# Lecture Notes: Reading Substitutions at a Minibinder Interface

The target is 4-hydroxy-2-oxoheptanedioate aldolase, possibly one domain of it, and the binder is a 74-residue minibinder.

Target sequence: MTTFDDREKAFENMFAHDQEMQFRIQARRNRLLGEWAAAKMGLTPEETDAYAKAVVQADFEEAGDEDVIRKLVGDMTQAGVEIDEAGVRTALEEQQVIARRHFIEAQ

Starting binder sequence: SEEEELKEAKRTLLKFLRELLKEPRKDGNEFAVKQGLKAREEVRKAKTIKEARKAASAFLKIYVFSQILKEERQ

Co-folded model of the target and the binder:
């Protein structure tokens, strides 16, 4: 027989599970976004891997995507790629869709 | 009552955060430990369940990202 305490703990565990899933999708999206930017900058496969990890780290401390977007705009501009915030936001949204699908298909 | 529901939610979330902190402490990840302790303080001060969950979720993000980055270094 399930007690009320068991139900409450089950609810909080589902909350934590849902939140963890959302953050794993977000990390996957940031990696994909970094790979997209690295391709535009002409980076090698090894440089691409390092850059994608750096994009995940850029989202580490803050809610929202603004730090990630600013990083990409800055890095890509310094590399001579013609890009603006709107272009990066569009790419971010596209990679969000891909990352979510990837997670769903892996279940 | 709503006040008792908030207290129980805080108790559950503080327990959850205490468990999450074990691995960053073992790993010597001082940043993650600091952020987890900050999240626990914010949970203690929360006036609504929504606020308490938001504080816990903020640290959960840091925990998940730290785990992913640790796995990639291996």
């Amino acid at each position: 027989m399930t007690t009320f305490d068991d139900r409450e703990k089950a609810f909080e565990n589902m909350f934590a599970h849902d939140q963890e899933m959302q953050f794993r999708i977000q990390a996957r999206r940031n990696r994909l976004l970094g790979e997209w930017a690295a391709a535009k900058m002409g980076l090698t496969p090894e440089e691409t891997d390092a850059y994608a990890k750096a994009v995940v780290q850029a989202d580490f401390e803050e809610a929202g995507d603004e730090d990630v977007i600013r990083k990409l705009v800055g890095d890509m501009t310094q590399a001579g790629v013609e890009i603006d915030e709107a272009g990066v936001r569009t790419a971010l949204e596209e990679q969000q869709v891909i990352a979510r699908r990837h997670f769903i298909e892996a279940q | 009552s709503e006040e008792e529901e908030l207290k129980e939610a805080k108790r559950t979330l503080l327990k959850f955060l205490r468990e999450l902190l074990k691995e960053p402490r073992k790993d010597g990840n001082e940043f993650a430990v600091k952020q987890g302790l900050k999240a626990r303080e914010e949970v203690r001060k929360a006036k609504t369940i929504k606020e308490a969950r938001k504080a816990a979720s903020a640290f959960l993000k840091i925990y998940v990202f730290s785990q992913i980055l640790k796995e990639e270094r291996q």

Every structure and every outcome below is a computational prediction; none comes from a binding assay.

## Trial 1: T12H + E72V

The starting design is the first incumbent. T12, on the binder's helix 1, packs against the target's E12. E72, near the end of helix 3, forms a salt bridge with the target's R31, packs on K53 and hydrogen-bonds to K53 through its own backbone. The substitutions are T12H and E72V.

Predicted affinity is essentially unchanged, and the incumbent stays. H12 now rests on the target's E8, while V72 keeps only packing on R31. Losing the salt bridge appears tolerable in this pair, perhaps because it sits at the end of the helix.

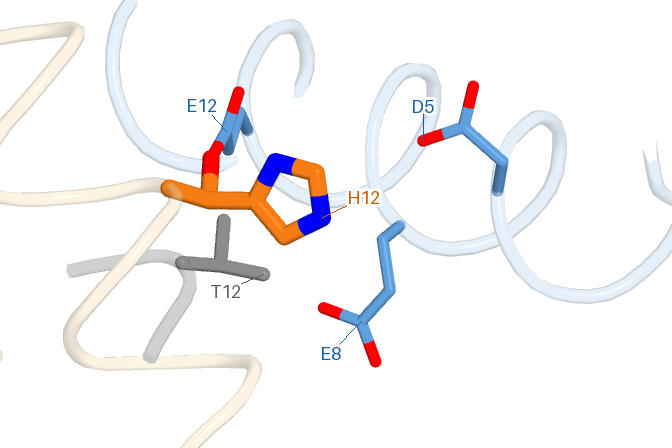
T12H beside the target's D5, E8 and E12, with the old side chain gray, the new one orange and the target's residues blue. Dashes in these pictures mark polar contacts in a single prediction; some don't hold up in repeat predictions, and the text doesn't count them.

## Trial 2: R53K + I62V

Both positions are on helix 3. R53 lies across the target's F11 and F15, and I62 packs on F60. R53K keeps the positive charge; I62V trims a hydrophobic side chain.

The pair is predicted to be harmless, ranking level with the incumbent, which is kept. K53 covers the same two phenylalanines, whereas V62 has only a marginal contact with F60. Similar chemistry at both positions probably explains the small effect.

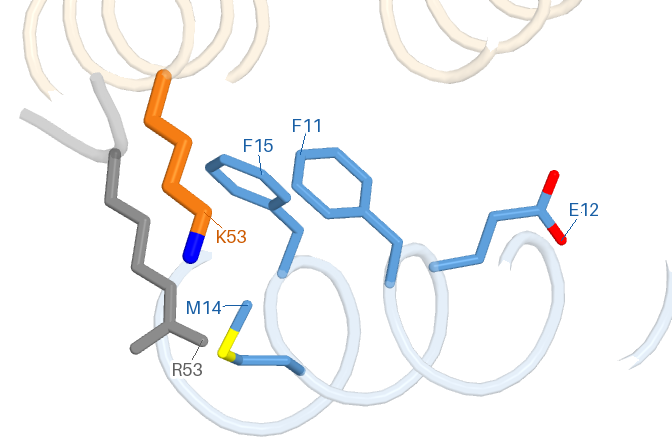
R53K beside the target's F11, E12, M14 and F15.

## Trial 3: S57N + I62V

S57, midway along helix 3, hydrogen-bonds to the target's Q19. S57N exchanges it for a larger polar residue, and I62V again shortens the side chain facing F60.

This version ranks worse, so the incumbent stays. The model gives no reliable placement for either new residue. Because I62V was also part of the neutral previous trial, suspicion falls on S57N, whose extra bulk may not suit the space beside Q19.

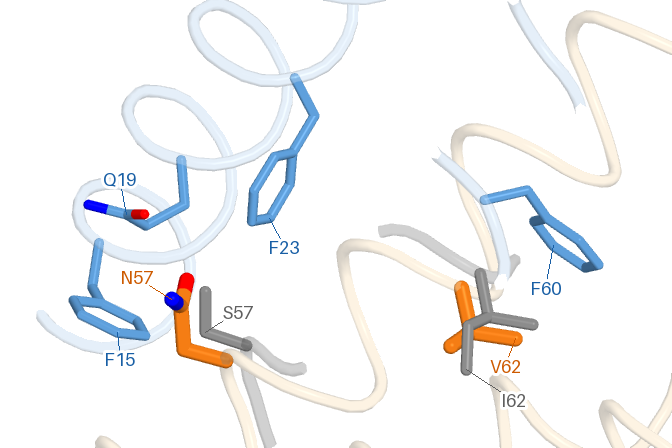
S57N and I62V beside the target's F15, Q19, F23 and F60.

## Trial 4: F16Y + I62P

F16 on helix 1 packs on the target's A16, and I62 on helix 3 packs on F60. F16Y adds a hydroxyl to the aromatic ring; I62P puts a proline within a helix.

Computed binding goes down, and the incumbent is retained. Neither new side chain has a dependable modelled position. Proline commonly disrupts helices, which makes I62P a plausible cause, but this trial cannot separate it from F16Y.

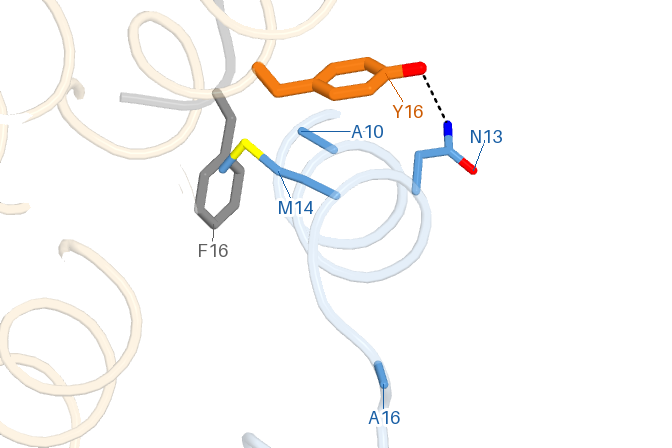
F16Y beside the target's A10, N13, M14 and A16.

## Trial 5: K15M + F65S

K15, on helix 1, has no lasting contact with the target. F65, on helix 3, is surrounded by six target residues: F23, Q26, A27, V56, D59 and F60. The substitutions are K15M and F65S.

The design is predicted to bind worse, and the incumbent is unchanged. The new contacts cannot be read with confidence. A likely reason is that serine is too small and polar to replace phenylalanine's hydrophobic surface, though K15M changed as well.

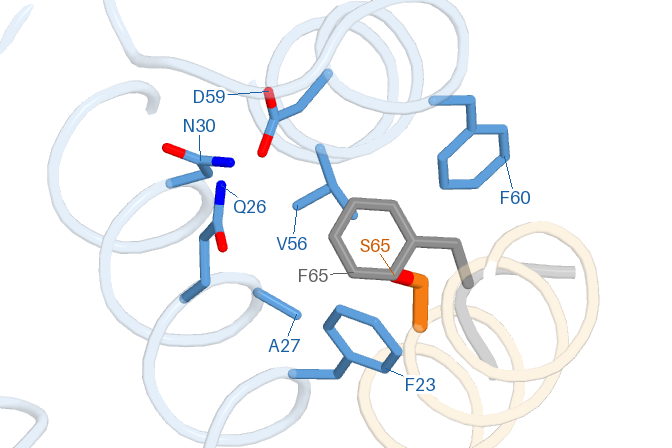
F65S beside the target's F23, Q26, A27, N30, V56, D59 and F60.

## Trial 6: F16V + F65M

Here two aromatic residues are replaced together. F16 packs on the target's A16, and F65 fills the site around F23, A27 and F60. F16V shortens the first; F65M keeps the second hydrophobic but removes its ring.

The pair is predicted to be harmful, so it is not carried forward. No trustworthy arrangement emerges for V16 or M65. Losing two aromatic side chains at once may cost too much packing, and the trial does not show which loss matters more.

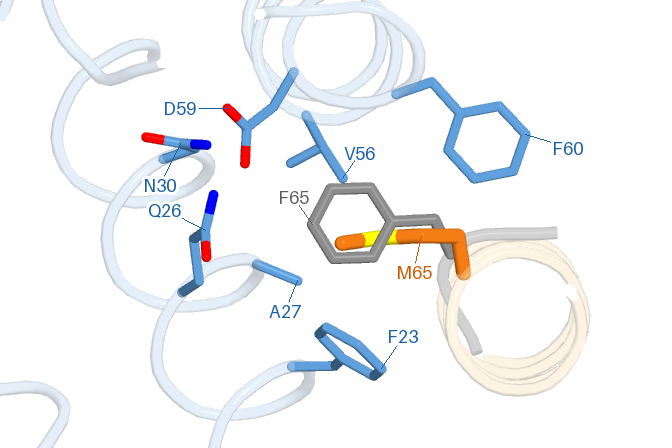
F65M beside the target's F23, Q26, A27, N30, V56, D59 and F60.

## Trial 7: K61Y + S66Y

K61, on helix 3, packs on the target's F23 and D59, forms a salt bridge with D59 and hydrogen-bonds to D59's backbone. Nearby S66 only grazes F60. Both become tyrosine.

The result ranks worse than the incumbent, which stays. The model does not place either tyrosine convincingly. K61Y removes the positive charge that paired with D59, a probable cost, while the added bulk of S66Y could also contribute.

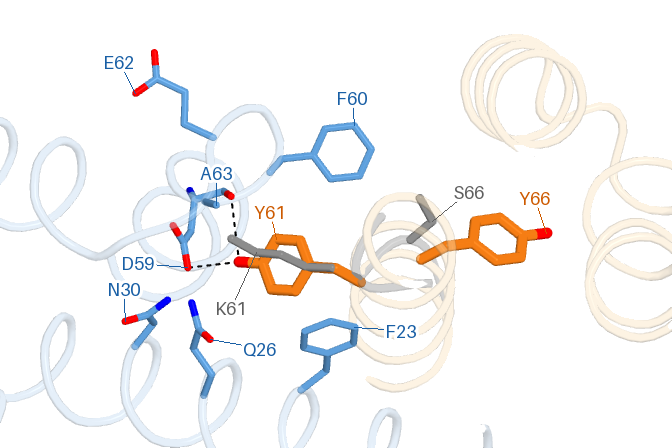
K61Y and S66Y beside the target's F23, Q26, N30, D59, F60, E62 and A63.

## Trial 8: S66T + L69D

S66 makes slight contact with the target's F60. L69, one helical turn from F65 on helix 3, packs on V56 and F60. S66T is a small change, while L69D introduces a negative charge.

Predicted affinity decreases, and the incumbent remains. The new contacts are too uncertain to interpret. The likelier problem is L69D, since a charged side chain is a poor match for V56 and F60, but S66T is not excluded.

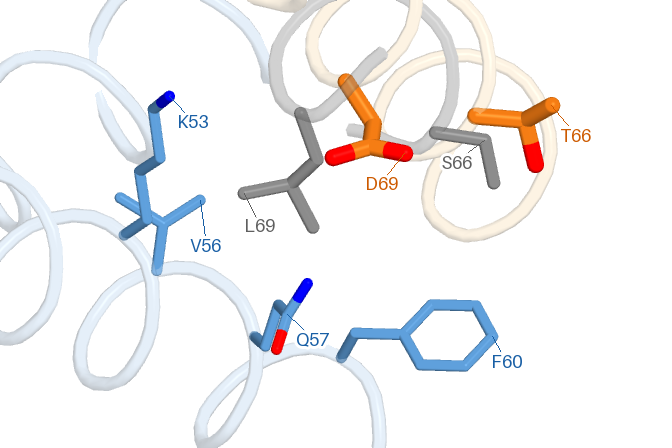
L69D and S66T beside the target's K53, V56, Q57 and F60.

## Trial 9: E8A + A9S

These neighbors are on helix 1. The binder's E8 lies at the edge of the target's own E8, and A9 has no stable contact. E8A removes a negative charge; A9S adds a small polar group.

This pair ranks better and becomes the new incumbent. A8 packs on the target's E8, while S9 packs on E8 and E12 and hydrogen-bonds to E12. R53 also gains packing on E12. Relief of like-charge repulsion and the new hydrogen bond are both reasonable explanations, but their shares are unknown.

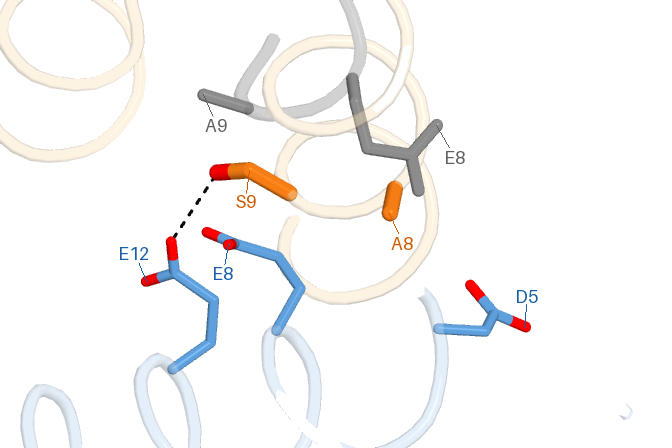
A9S and E8A beside the target's D5, E8 and E12.

## Trial 10: K61I + F65L

K61 still pairs with the target's D59, and F65 still occupies the site lined by F23, Q26, A27, V56, D59 and F60. K61I replaces a charge with a hydrocarbon; F65L replaces a ring with a smaller hydrophobic side chain.

The pair ranks far worse, and the incumbent stays. No clear binding arrangement is available to inspect. Isoleucine cannot form the salt bridge with D59, and leucine offers less surface than phenylalanine, so either change could contribute.

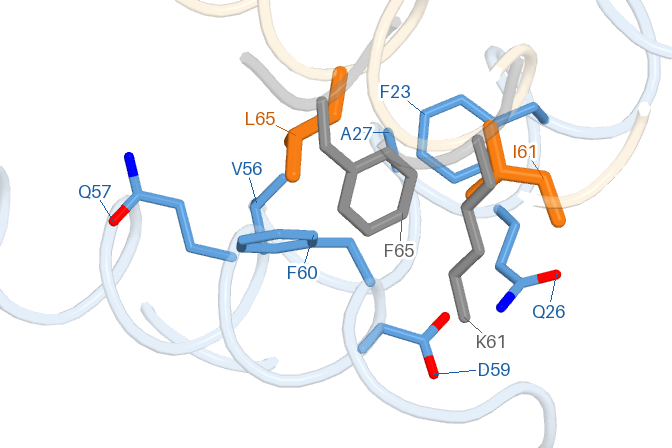
F65L and K61I beside the target's F23, Q26, A27, V56, Q57, D59 and F60.

## Trial 11: S9H + F65R

S9, gained in Trial 9, packs on the target's E8 and E12 and hydrogen-bonds to E12. F65 retains its broad hydrophobic site. The substitutions are S9H and F65R.

Computed binding falls sharply, and the incumbent is kept. Yet H9 hydrogen-bonds to both E8 and E12, and R65 forms a salt bridge with D59 and a hydrogen bond to its backbone. R65 packs only on F60, however, and K61 loses its own hydrogen bond to D59's backbone. The new polar contacts probably do not repay the lost hydrophobic packing.

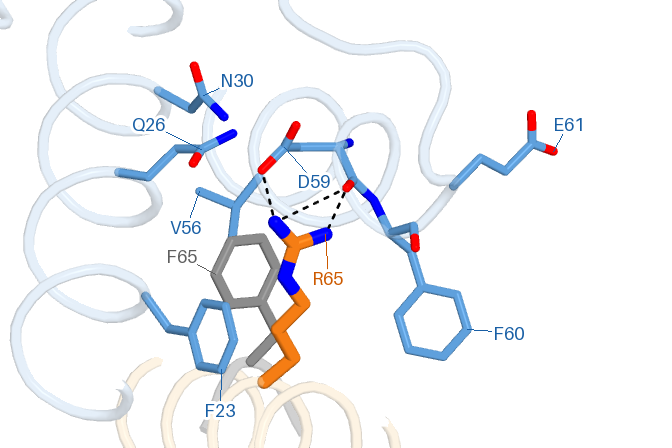
F65R beside the target's F23, Q26, N30, V56, D59, F60 and E61.

## Trial 12: I49L + K61R

I49, at the start of helix 3, has slight contact with the target's E8 and E12. K61 makes its usual charged and hydrogen-bonded contacts with D59. I49L rearranges a hydrophobic side chain, and K61R preserves a positive charge.

There is no meaningful change in predicted affinity, so the incumbent stays. L49 touches only E12, and weakly. R61 packs on F23 and A63 and hydrogen-bonds to the backbones of D59 and F60. Keeping a positive charge may be what makes this replacement tolerable.

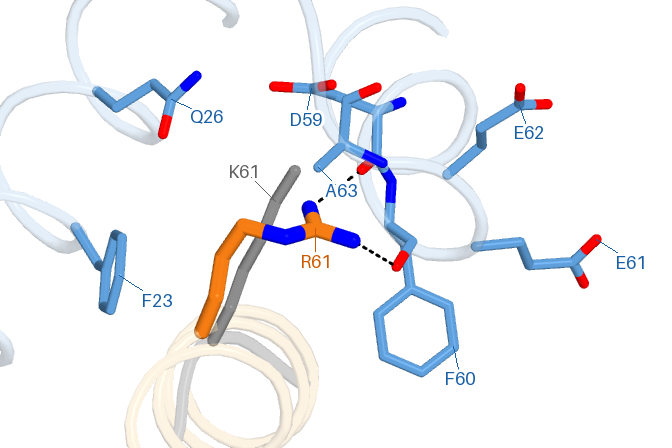
K61R beside the target's F23, Q26, D59, F60, E61, E62 and A63.

## Trial 13: E42K + L69E

E42, on helix 2, has no stable target contact. In the current incumbent, L69 packs on the target's V56. E42K reverses a charge away from the interface, while L69E places one within it.

The design is predicted to bind far worse and is set aside. K42 still has no steady contact. E69 hydrogen-bonds to Q57 but no longer packs on V56, and F65 loses contact with Q26 and D59. The charge at position 69 is the more likely fault, because position 42 does not meet the target in either version.

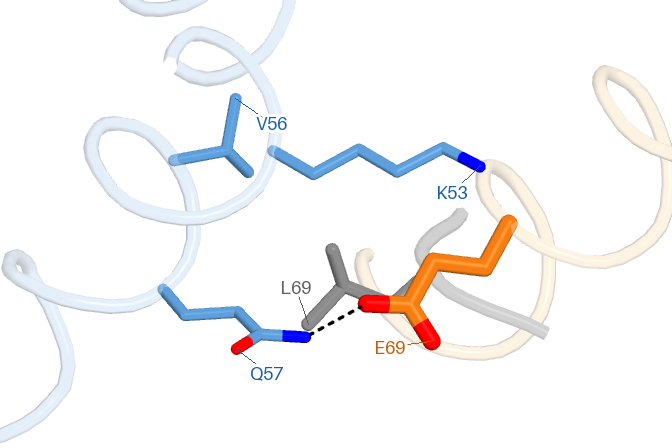
L69E beside the target's K53, V56 and Q57.

## Trial 14: T12A + F16Y

T12 packs on the target's E12, and F16 packs on A16, both from helix 1. T12A makes the first side chain smaller and less polar; F16Y gives the second a hydroxyl.

The pair is predicted to be helpful and becomes the new incumbent. A12 and Y16 keep their predecessors' contacts, while K61 gains a hydrogen bond to E62's backbone. These contacts do not clearly explain the improvement. F16Y also appeared in Trial 4, so its presence here shifts suspicion there toward I62P.

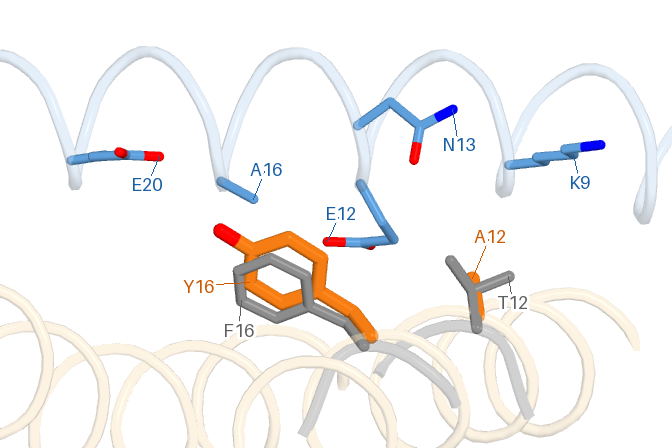
T12A and F16Y beside the target's K9, E12, N13, A16 and E20.

## Trial 15: R53L + K61R

R53 packs on the target's E12 and F15 and forms a salt bridge with E12. K61 has a salt bridge with D59 and hydrogen bonds to the backbones of D59 and E62. The substitutions are R53L and K61R.

The ranking drops a long way, and the incumbent stays. L53 packs on F11 and F15 but loses the salt bridge with E12; R61 adopts the contacts seen in Trial 12. Since K61R was neutral there, R53L is the stronger suspect, probably through its missing positive charge.

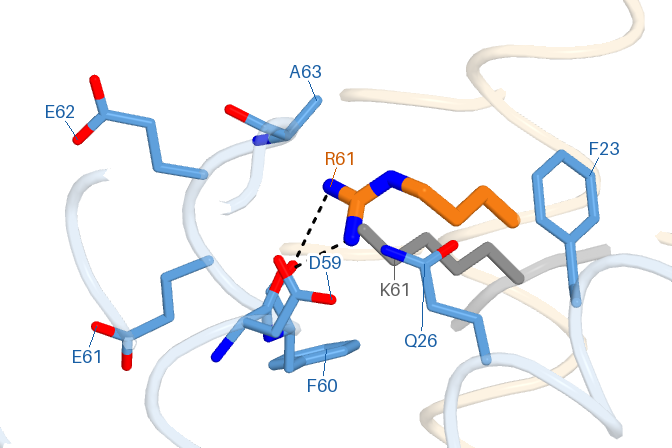
K61R beside the target's F23, Q26, D59, F60, E61, E62 and A63.

## Trial 16: S1R + I68V

S1, in the loop at the binder's start, has a faint contact with the target's F4. I68, on helix 3, packs on R24. The substitutions are S1R and I68V.

The pair is predicted to be nearly neutral, leaving the incumbent in place. R1 remains only lightly in contact with F4, and V68 packs on A27 instead of R24. The similar size and hydrophobicity of valine and isoleucine fit this small effect.

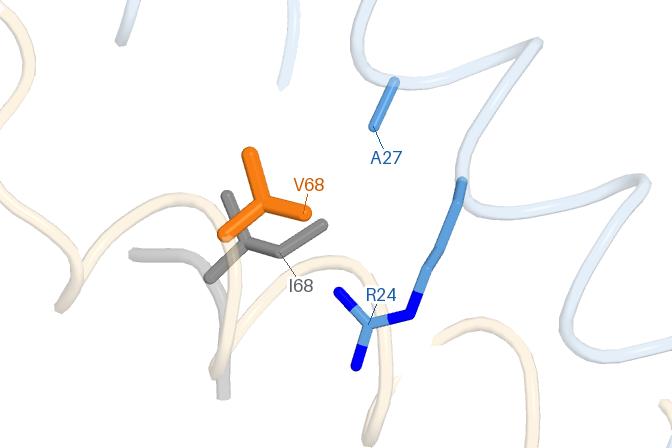
I68V beside the target's R24 and A27.

## Trial 17: L60H + F65A

L60, on helix 3, packs on the target's A16, Q19, E20 and F23. F65 packs close by on F23, Q26, A27, D59 and F60. L60H adds polarity, and F65A removes most of a large side chain.

Predicted affinity drops steeply, so the incumbent remains. The model offers no firm position for H60 or A65. Lost hydrophobic surface is the likely common reason, though the two effects cannot be separated.

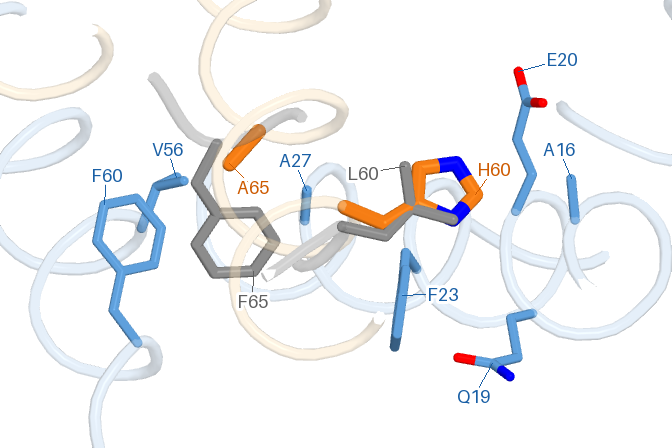
L60H and F65A beside the target's A16, Q19, E20, F23, A27, V56 and F60.

## Trial 18: E4A + L60I

The binder's E4, on helix 1, packs on the target's F4. L60 makes the same four contacts as before. E4A removes a charge, and L60I changes the shape of a hydrophobic side chain without changing its composition.

The pair ranks better and becomes the new incumbent. A4 still packs on F4, and I60 retains all four of L60's partners. Y16 gains packing on H17 and hydrogen bonds to H17 and E20, although K61 loses its hydrogen bond to E62's backbone. The new Y16 contacts may help, but neither substitution can be credited alone.

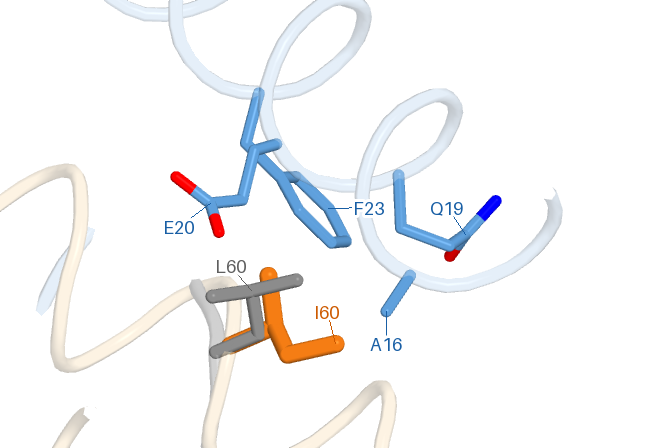
L60I beside the target's A16, Q19, E20 and F23.

## Trial 19: K15E + V64L

K15, on helix 1, lies near the target's K9, a like-charge pairing. V64, on helix 3, packs on E20, F23 and R24. K15E reverses the charge, and V64L enlarges the hydrophobic side chain.

The design ranks worse, and the incumbent stays. E15 forms a salt bridge with K9, and L64 keeps V64's three partners. The binder's E5 also gains a salt bridge with the target's R7, and S9 a hydrogen bond to E8. These contacts do not explain the decline.

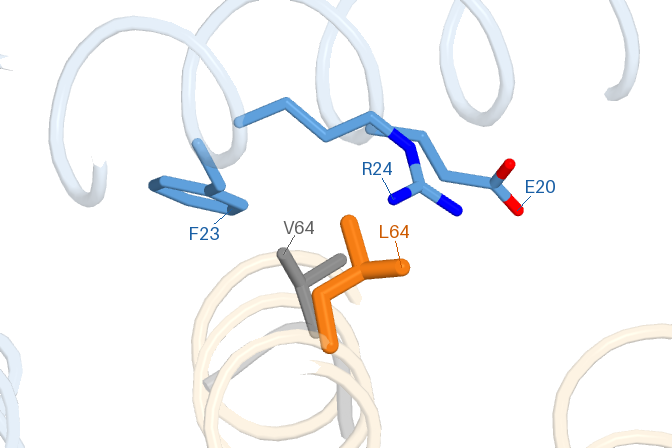
V64L beside the target's E20, F23 and R24.

## The overall best design

The overall best is the incumbent from Trial 18, carrying E4A, E8A, A9S, T12A, F16Y and L60I. It is predicted to bind far better than the starting design.

Final binder sequence: SEEAELKASKRALLKYLRELLKEPRKDGNEFAVKQGLKAREEVRKAKTIKEARKAASAFIKIYVFSQILKEERQ

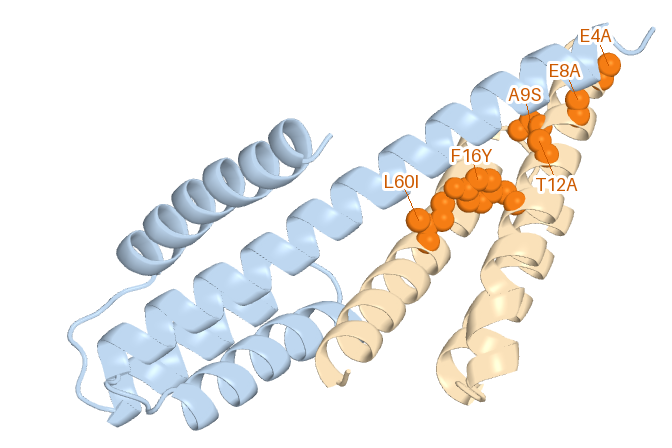
The whole final complex, with the target pale blue, the binder pale orange and the side chains that differ from the start shown as orange spheres.

## What this target wants from a binder

The predictions favor a hydrophobic center on helix 3. F65 is its clearest anchor, set among the target's F23, Q26, A27, D59 and F60. Serine, methionine, leucine, arginine and alanine there all belonged to designs that ranked worse, but each came with another substitution. The safest reading is to keep phenylalanine. At position 60, leucine and isoleucine both suit the site around A16, Q19, E20 and F23; histidine appeared only in a losing pair. Position 69 favors leucine near V56 and Q57, and acidic replacements are best avoided.

Positive charge is favored at two helix 3 positions. K61 pairs with the target's D59; arginine can be tolerated, while tyrosine and isoleucine came in weaker designs. R53 pairs with E12; lysine was neutral in its pair, whereas leucine accompanied a large loss. S57, beside Q19, is best left small and polar, as asparagine is suspect.

Helix 1 faces an acidic patch that includes the target's E8 and E12. Small residues at binder positions 4, 8, 9 and 12 fit the best design, with S9 adding a hydrogen bond to E12. Tyrosine at position 16 can reach H17 and E20, although its benefit was never isolated.

A new polar contact is not enough to justify a substitution: F65R and L69E both gained one in designs that ranked far worse. The predictions favor protecting the hydrophobic center first, then matching charge around it, and avoiding proline within helix 3.